# Redesigning an antibody Fv against diphthamide biosynthesis protein 3

Target, diphthamide biosynthesis protein 3: MAYILEDYDEVDIEQMEYSKGKGIFTYPCPCGDRFEISIEELLNGEEIATCPSCSLIIKVNYLPEDLDKYALIQEEISVQSIFGV

Starting Fv, numbered sequentially along each chain: VH: EVQLQESGPSLVKPSQTLSLTCSVTGDSVTSGGWSWIRKFPGNKLEYMGYINYNGSTNYHPSLKSRISITRDTSKNQYYLQLNSVTTEDTATYYCASGNLSVWGAGTTVTVSS VL: DIVLTQSPATLSVTPGDSVSLSCRASQSVSMKLHWYQQKSHESPRLLIKYVSLRESGIPSRFSGSGSGTDFTLSINSVETEDFGMYFCQQSSLSPSTFGGGTKLEIK

A model of the two together, with the target as the first chain:
């Protein structure tokens, strides 16, 4: 228990998968789910990706410049999502 | 080391516009997200909104019709504008980094006739 | 909006006591729950981020636990400089919201 809360991995953003449809970056979690962080969270300076199924976290390493190409992709997806549920 | 400092009026009349400035030193205003938070009498904190890396904004829904957060990269500042204030807007206003790890000292604004 | 309910509203203790402060969310915030201290005449100070990660410079007597809707800030052996207000904050769903606070005061 204590190891998980005090000890977490760092992952470079280029090692993560980007989901165009959801606007999120993901990375495999040991629990079998995936860590998630959204492009909006990153644009606001967040760097911790969380797992929806467990309490594990990772730190995402990135530079502000790394987000520029994804900000364009995010704008595209927002238009497509207008009529989605 | 990043430092934030609020400036602006301490007294604003009802129906006027409250305008505050946050001066950022030790980092560029374009390298992160920046927030405005206020604390009402009685210790209630409200997250008012933020401006992120690319200049896009997100506002508390109850303030959306009256609030504007902008920035000036040449001055390394960002701003809060709150229109049509009432006595219910009396609060201490803080600027803060987007992840709320760094806060300004706060500025108390009273809305009164 | 996600409502964060902190309890107790006031906690009166003697230095050296160990205490737990509760924060409960009206719906799951996963691990996106953060804790702040605010002393009189000061701005809030981030203590714990993402439930359990201590911010740099925060003494090890502060720790956090929980997930989903039920969260705890623990202070092991309260020191005199620890008295003040403690707020939880969620960053899971916009708008981000704060709890009503717990006042930690000397008995």
């Amino acid at each position: 228990m204590a190891y998980i809360l005090e000890d977490y991995d760092e992952v470079d953003i280029e090692q993560m998968e980007y989901s165009k449809g959801k606007g999120i970056f993901t990375y495999p979690c040991p629990c079998g789910d995936r860590f998630e962080i959204s492009i909006e969270e990153l644009l606001n300076g967040e760097e911790i990706a969380t797992c929806p199924s467990c309490s594990l976290i990772i730190k995402v390493n990135y530079l502000p410049e790394d987000l520029d190409k994804y900000a364009l992709i995010q704008e595209e997806i927002s238009v497509q999502s207008i009529f989605g549920v | 080391e990043v430092q934030l400092q609020e400036s602006g009026p301490s007294l604003v009349k009802p129906s006027q516009t409250l305008s505050l400035t946050c001066s950022v030193t030790g980092d560029s205003v374009t390298s992160g997200g920046w927030s405005w938070i206020r604390k009402f009498p009685g210790n209630k904190l409200e997250y008012m909104g933020y401006i992120n890396y690319n200049g896009s904004t997100n506002y508390h829904p109850s303030l959306k019709s009256r609030i504007s957060i902008t920035r000036d990269t040449s001055k390394n500042q960002y701003y809060l504008q709150l229109n049509s204030v009432t006595t219910e807007d009396t609060a201490t206003y803080y600027c803060a980094s987007g992840n709320l790890s760094v806060w300004g000292a706060g500025t108390t604004v009273t809305v009164s006739s | 909006d996600i409502v964060l309910t902190q309890s107790p509203a006031t906690l009166s203790v003697t230095p050296g006591d160990s205490v737990s402060l509760s924060c409960r969310a009206s719906q799951s915030v996963s691990m996106k729950l953060h804790w702040y201290q605010q002393k009189s005449h000061e701005s809030p100070r981030l203590l714990i981020k993402y439930v359990s990660l201590r911010e740099s410079g925060i003494p090890s007597r502060f720790s956090g636990s929980g997930s989903g809707t039920d969260f705890t800030l623990s202070i092991n052996s309260v020191e005199t400089e620890d008295f003040g207000m403690y707020f939880c904050q969620q960053s899971s769903l916009s708008p981000s919201t704060f709890g009503g606070g717990t006042k930690l005061e000397i008995k």

All structures and binding changes here are computed predictions, not measurements.

## Round 1

Binding is evaluated for light-chain Y50H+S52N+L53F, which is predicted to hurt it. In the starting CDR-L2, Tyr50 hydrogen-bonds to target Glu46 and lies against Ile48 and Thr50. Ser52 meets target Leu5, and Leu53 meets Tyr8 and Ile57. The variant cannot be placed reliably, so its contacts are unknown.

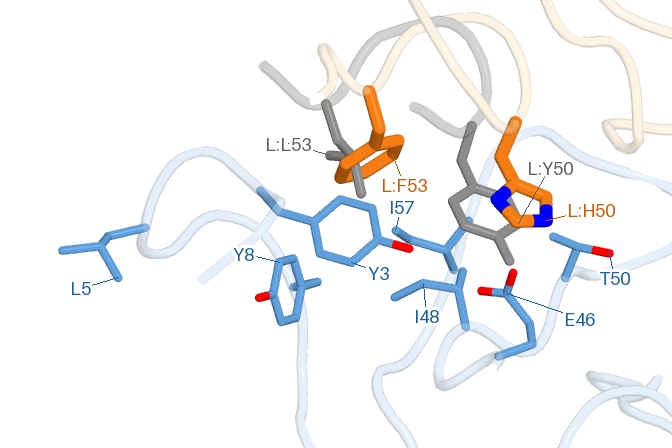
Light-chain L53F and Y50H near target Tyr8, Glu46 and Ile48, with old side chains gray, new ones orange and target residues blue. Dashes in these pictures mark polar contacts in a single prediction; only those that persist from model to model count as bonds in the text.

## Round 2

Heavy-chain S31L+G33Y+Y53H behaves as a compromised binder in the model. It enlarges two CDR-H1 residues that have little contact, and shrinks CDR-H2 Tyr53, which covers target Leu43, Pro64 and Leu67. No dependable complex emerges to show which change matters.

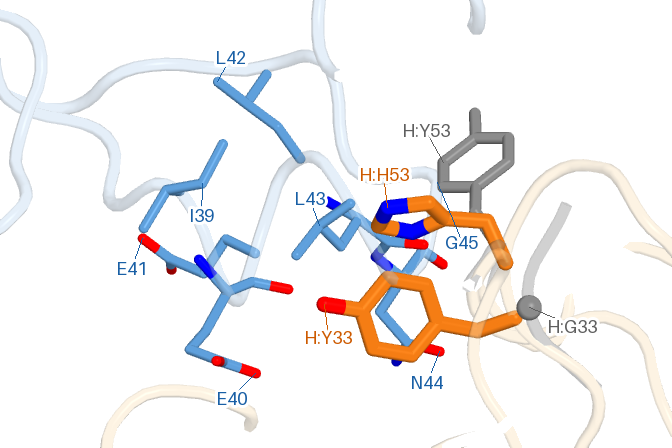
Heavy-chain Y53H and G33Y, overlaid on the earlier pose, near target Leu43 and Asn44.

## Round 3

Relative to the working design, heavy-chain G33P plus light-chain L53M gives a poorer predicted binder. Proline constrains the backbone beside target Leu43 and Asn44, while methionine is a more flexible partner for target Tyr8 and Ile57. Either could cost something, but the docking is uncertain.

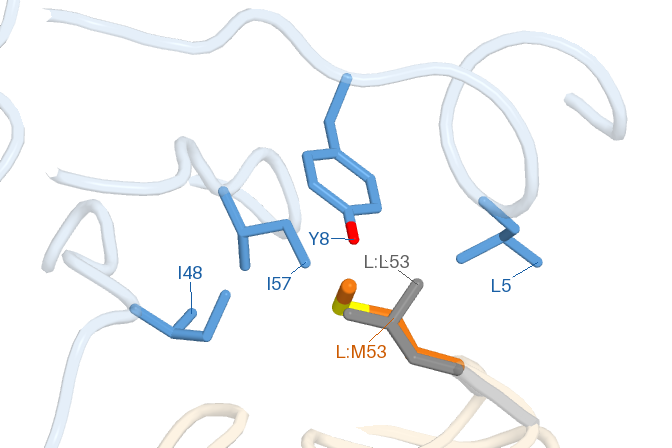
Light-chain L53M, overlaid on the earlier pose, near target Tyr8 and Ile57.

## Round 4

Heavy-chain Y53P plus light-chain Y50P hurts predicted binding. The model finds no convincing placement, plausibly because each chain loses a contacting aromatic ring and gains a backbone constraint.

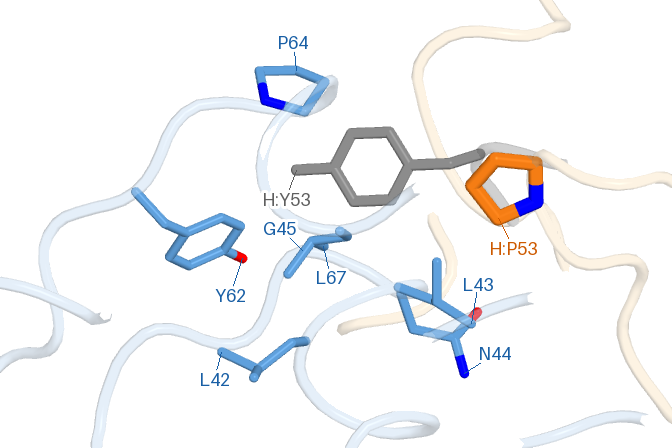
Heavy-chain Y53P near target Leu43, Pro64 and Leu67.

## Round 5

Heavy-chain G33A+N99R plus light-chain L53N is modelled as a compromised binder. Arginine replaces a CDR-H3 residue that skims target Asn44 to Glu46, alanine adds a methyl nearby, and asparagine makes a hydrophobic contact position polar. The resulting interface is too uncertain to interpret.

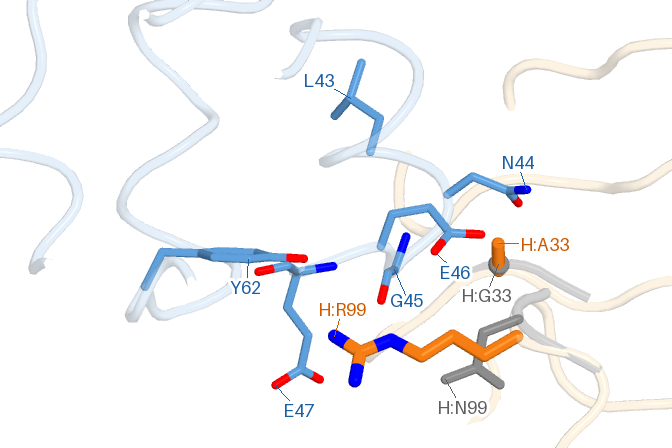
Heavy-chain N99R and G33A, overlaid on the earlier pose, near target Asn44, Gly45 and Glu46.

## Round 6

Heavy-chain N54L makes the Fv a far better predicted binder. In CDR-H2, Asn54 only grazes target Leu43 and Ala71, whereas leucine settles against both. The gain probably comes from burying this nonpolar helical surface, and heavy-chain Tyr53 also picks up a hydrogen bond to target Asp68. N54L enters the working design.

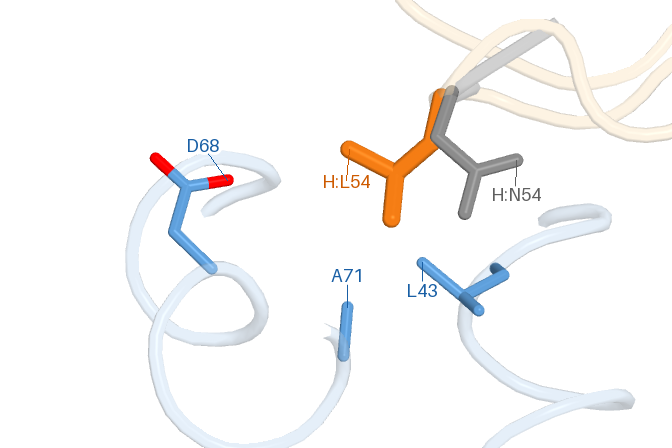
Heavy-chain N54L near target Leu43, Asp68 and Ala71.

## Round 7

Tested alone, light-chain L53S hurts predicted binding. Leucine reaches target Leu5, Tyr8 and Ile57, but serine only brushes Tyr8. A small polar side chain apparently leaves this hydrophobic patch uncovered.

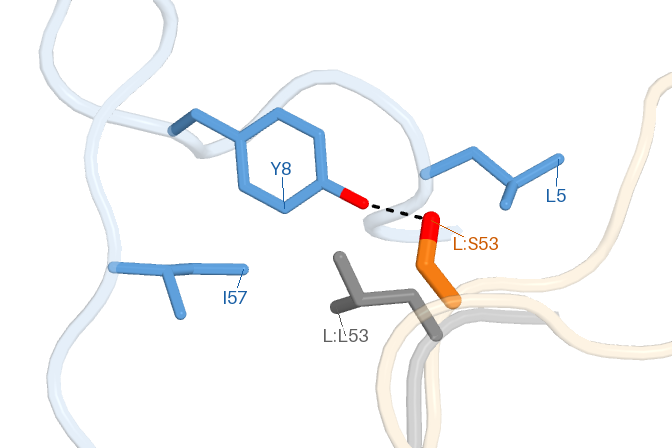
Light-chain L53S near target Leu5, Tyr8 and Ile57.

## Round 8

Heavy-chain Y50L+N52W+Y53K behaves as a severely compromised binder in the model. In the working design, Tyr50 and Asn52 both hydrogen-bond to target Glu40, and Tyr53 covers target Leu43 and Pro64. Replacing all three likely disrupts that network, though the variant has no trustworthy pose.

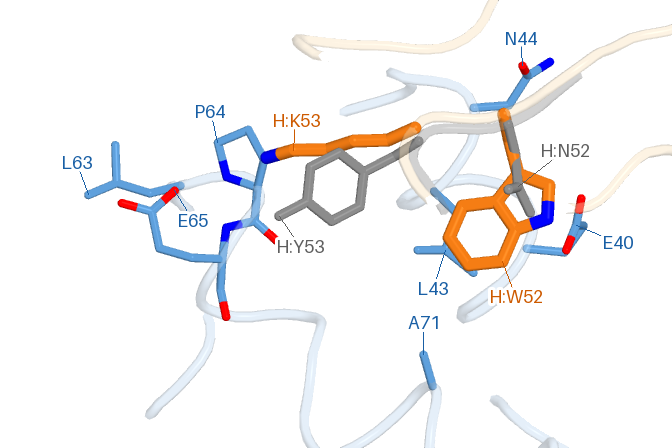
Heavy-chain N52W and Y53K, overlaid on the earlier pose, near target Glu40, Leu43 and Pro64.

## Round 9

Relative to the working design, light-chain Y50H+L53K+R54I gives a much poorer predicted binder. Arg54 has no steady contact to lose, but the tyrosine that bonds to target Glu46 goes, and a charge replaces the leucine facing target Tyr8 and Ile57. Those are plausible causes, with no reliable complex to confirm them.

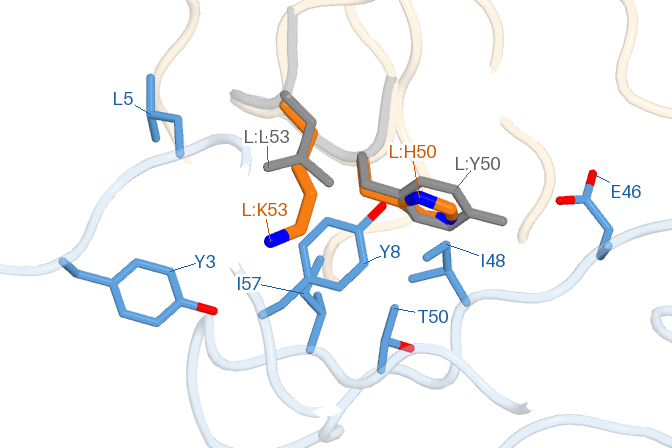
Light-chain Y50H and L53K, overlaid on the earlier pose, near target Tyr8, Glu46 and Ile57.

## Round 10

Light-chain S52I+L53I helps predicted binding. Ser52 hardly reaches target Leu5, while Ile52 rests on target Ile57. Ile53 keeps target Tyr8 and Ile57 and trades Leu5 for Ile48. Heavy-chain Asn99 also gains a hydrogen bond to the backbone of target Gly45. Fuller hydrophobic coverage may explain the improvement, and both replacements are kept.

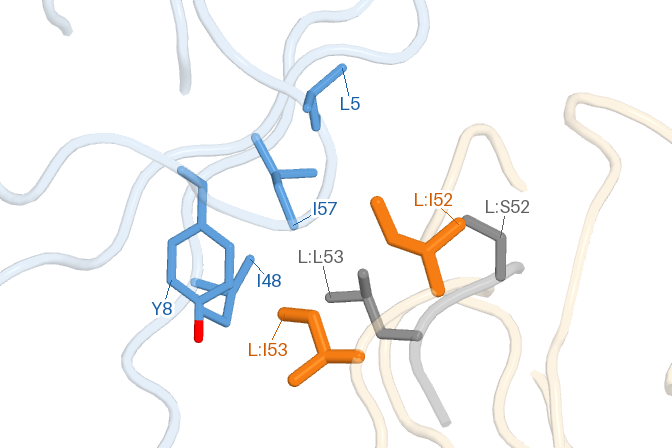
Light-chain L53I and S52I near target Leu5, Tyr8, Ile48 and Ile57.

## Round 11

Light-chain S91R is modelled as roughly equivalent to the working design. In CDR-L3, Ser91 makes no steady contact, and arginine forms a salt bridge with target Glu46. The cost of desolvating the charges may cancel the benefit. Serine stays.

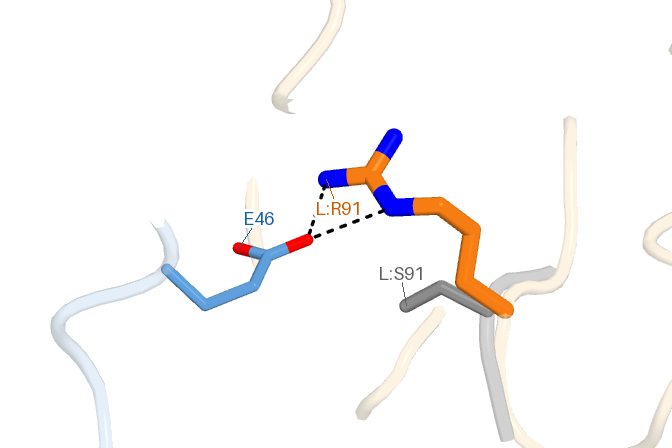
Light-chain S91R near target Glu46.

## Round 12

Heavy-chain Y53W+L54V+G98H makes the Fv a much poorer predicted binder. Trp53 adds target Leu67 but loses the bond to Asp68, and the shorter Val54 scarcely reaches target Leu43 and Ala71. His98 bonds to target Glu46, but glycine's backbone bond to target Asn44 disappears, as does that from heavy-chain Asn99 to target Gly45. Given round 6, the retreat at position 54 is a likely contributor.

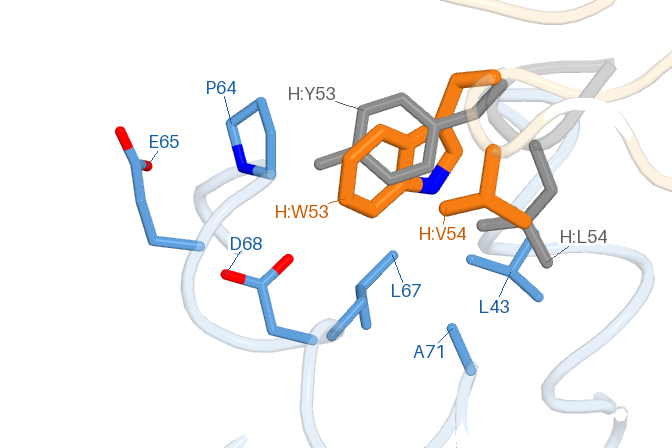
Heavy-chain Y53W and L54V near target Leu43, Leu67, Asp68 and Ala71.

## Round 13

Heavy-chain G33R plus light-chain K32P+Y50L hurts predicted binding badly. Arg33 gains a salt bridge to target Glu40, but the pose shifts and heavy-chain Tyr50 loses target Glu40 and Asn44. Pro32 gives up lysine's salt bridge to target Glu41. Leu50 still covers target Ile48 and Thr50 but cannot hydrogen-bond to Glu46. The new ion pair seems a poor trade for these anchors.

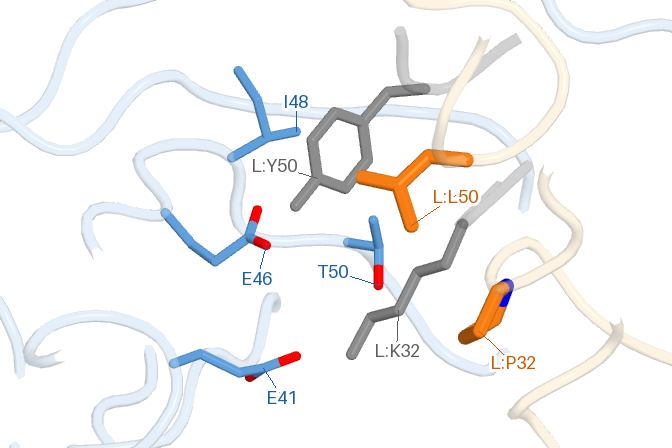
Light-chain Y50L and K32P near target Glu41, Glu46, Ile48 and Thr50.

## Round 14

Heavy-chain S31Y plus light-chain Y50I behaves as a compromised binder in the model. Tyr31 reaches target Leu43, where serine only skirted Pro64. Ile50 retains target Ile48 and Thr50 without the Glu46 bond. The pose shifts again, and heavy-chain Asn52 loses its hydrogen bond to target Glu40, so added packing may not make up for lost polar contacts.

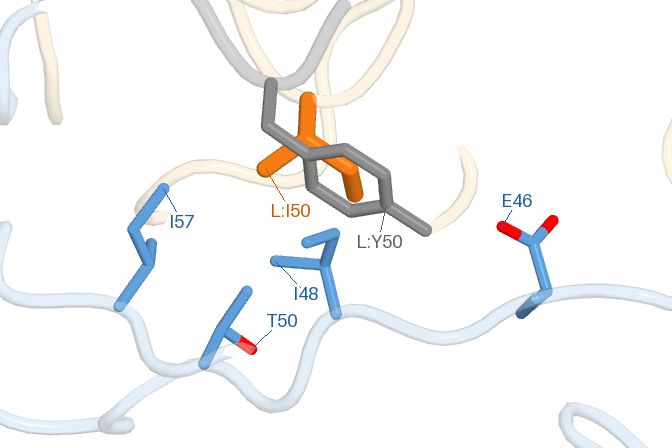
Light-chain Y50I near target Glu46, Ile48 and Thr50.

## Round 15

Relative to the working design, heavy-chain Y53I plus light-chain M31S gives a poorer predicted binder. Ile53 holds target Leu43 but loses Pro64 and Asp68. In CDR-L1, Ser31 touches target Thr50 instead of methionine's partner, Ser55. Both side chains may simply be too short.

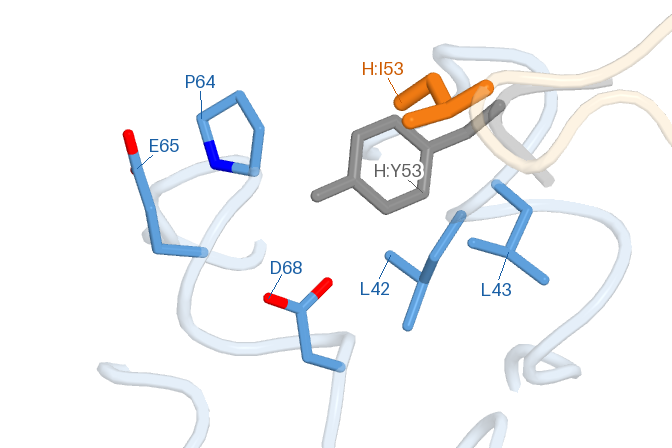
Heavy-chain Y53I near target Leu43, Pro64 and Asp68.

## Round 16

Heavy-chain G32N+Y53M plus light-chain S30G helps predicted binding. Met53 preserves tyrosine's contacts with target Leu43 and Pro64, including the backbone bond to Leu43, but drops Asp68. Asn32 extends glycine's faint touch on target Leu43 to Asn44 and Gly45, and Gly30 gives up marginal contacts. Heavy-chain Asn99 loses its bond to target Gly45. These contacts do not explain the gain. All three replacements carry forward.

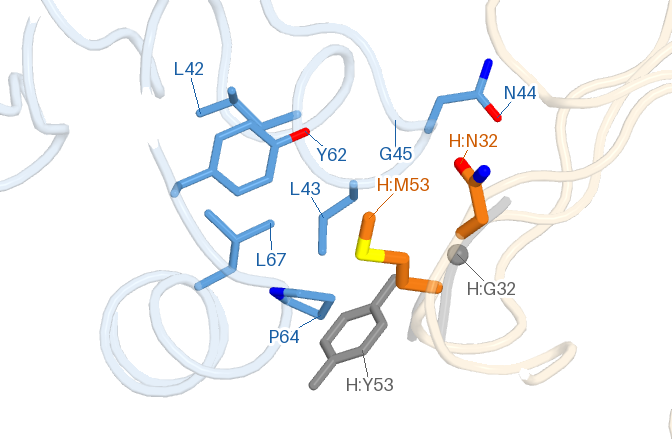
Heavy-chain Y53M and G32N near target Leu43, Asn44, Gly45 and Pro64.

## Round 17

Heavy-chain G33Y+L54V plus light-chain Y50R is modelled as a severely compromised binder. It adds bulk beside target Asn44, shortens the leucine on target Leu43 and Ala71, and removes the ring over target Ile48 and Thr50. Arginine could in principle pair with target Glu46, but no credible placement emerges.

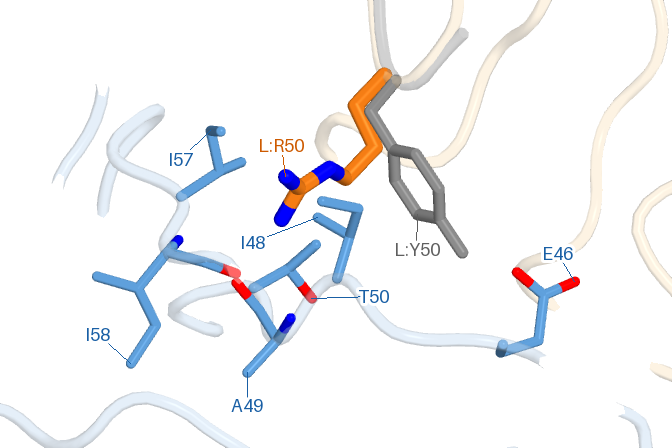
Light-chain Y50R, overlaid on the earlier pose, near target Glu46, Ile48 and Thr50.

## The final design

The best design comes from round 16, carrying heavy-chain G32N+Y53M+N54L and light-chain S30G+S52I+L53I. It has a confidently modelled interface and is predicted to bind far better than the start.

Final sequence: VH: EVQLQESGPSLVKPSQTLSLTCSVTGDSVTSNGWSWIRKFPGNKLEYMGYINMLGSTNYHPSLKSRISITRDTSKNQYYLQLNSVTTEDTATYYCASGNLSVWGAGTTVTVSS VL: DIVLTQSPATLSVTPGDSVSLSCRASQSVGMKLHWYQQKSHESPRLLIKYVIIRESGIPSRFSGSGSGTDFTLSINSVETEDFGMYFCQQSSLSPSTFGGGTKLEIK

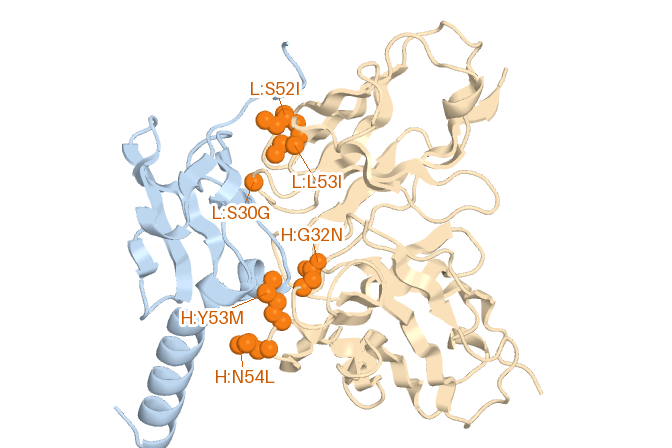
The final complex, with the target pale blue, the binder pale orange and side chains that differ from the start as orange spheres.

## What this target wants

The predictions favor covering two hydrophobic patches. Target Leu43, Pro64 and Ala71 suit leucine at heavy-chain 54, the only gain traced to a single replacement, with methionine or tyrosine at 53. Target Leu5, Tyr8, Ile48 and Ile57 suit isoleucines at light-chain 52 and 53. Beside these, light-chain Arg54 ends up paired with target Glu6.

The predictions also favor keeping partners for the target's other glutamates: heavy-chain Tyr50 and Asn52 for Glu40, light-chain Lys32 for Glu41, and light-chain Tyr50 for Glu46. That last tyrosine supplies both a ring and a hydroxyl. Every variant replacing it fares worse, as does every variant replacing heavy-chain Gly33, although those always carry other changes too.

On this evidence, avoid small or polar side chains at heavy-chain 54 and light-chain 53, be wary of filling heavy-chain 33, and do not count on an extra salt bridge to improve predicted binding.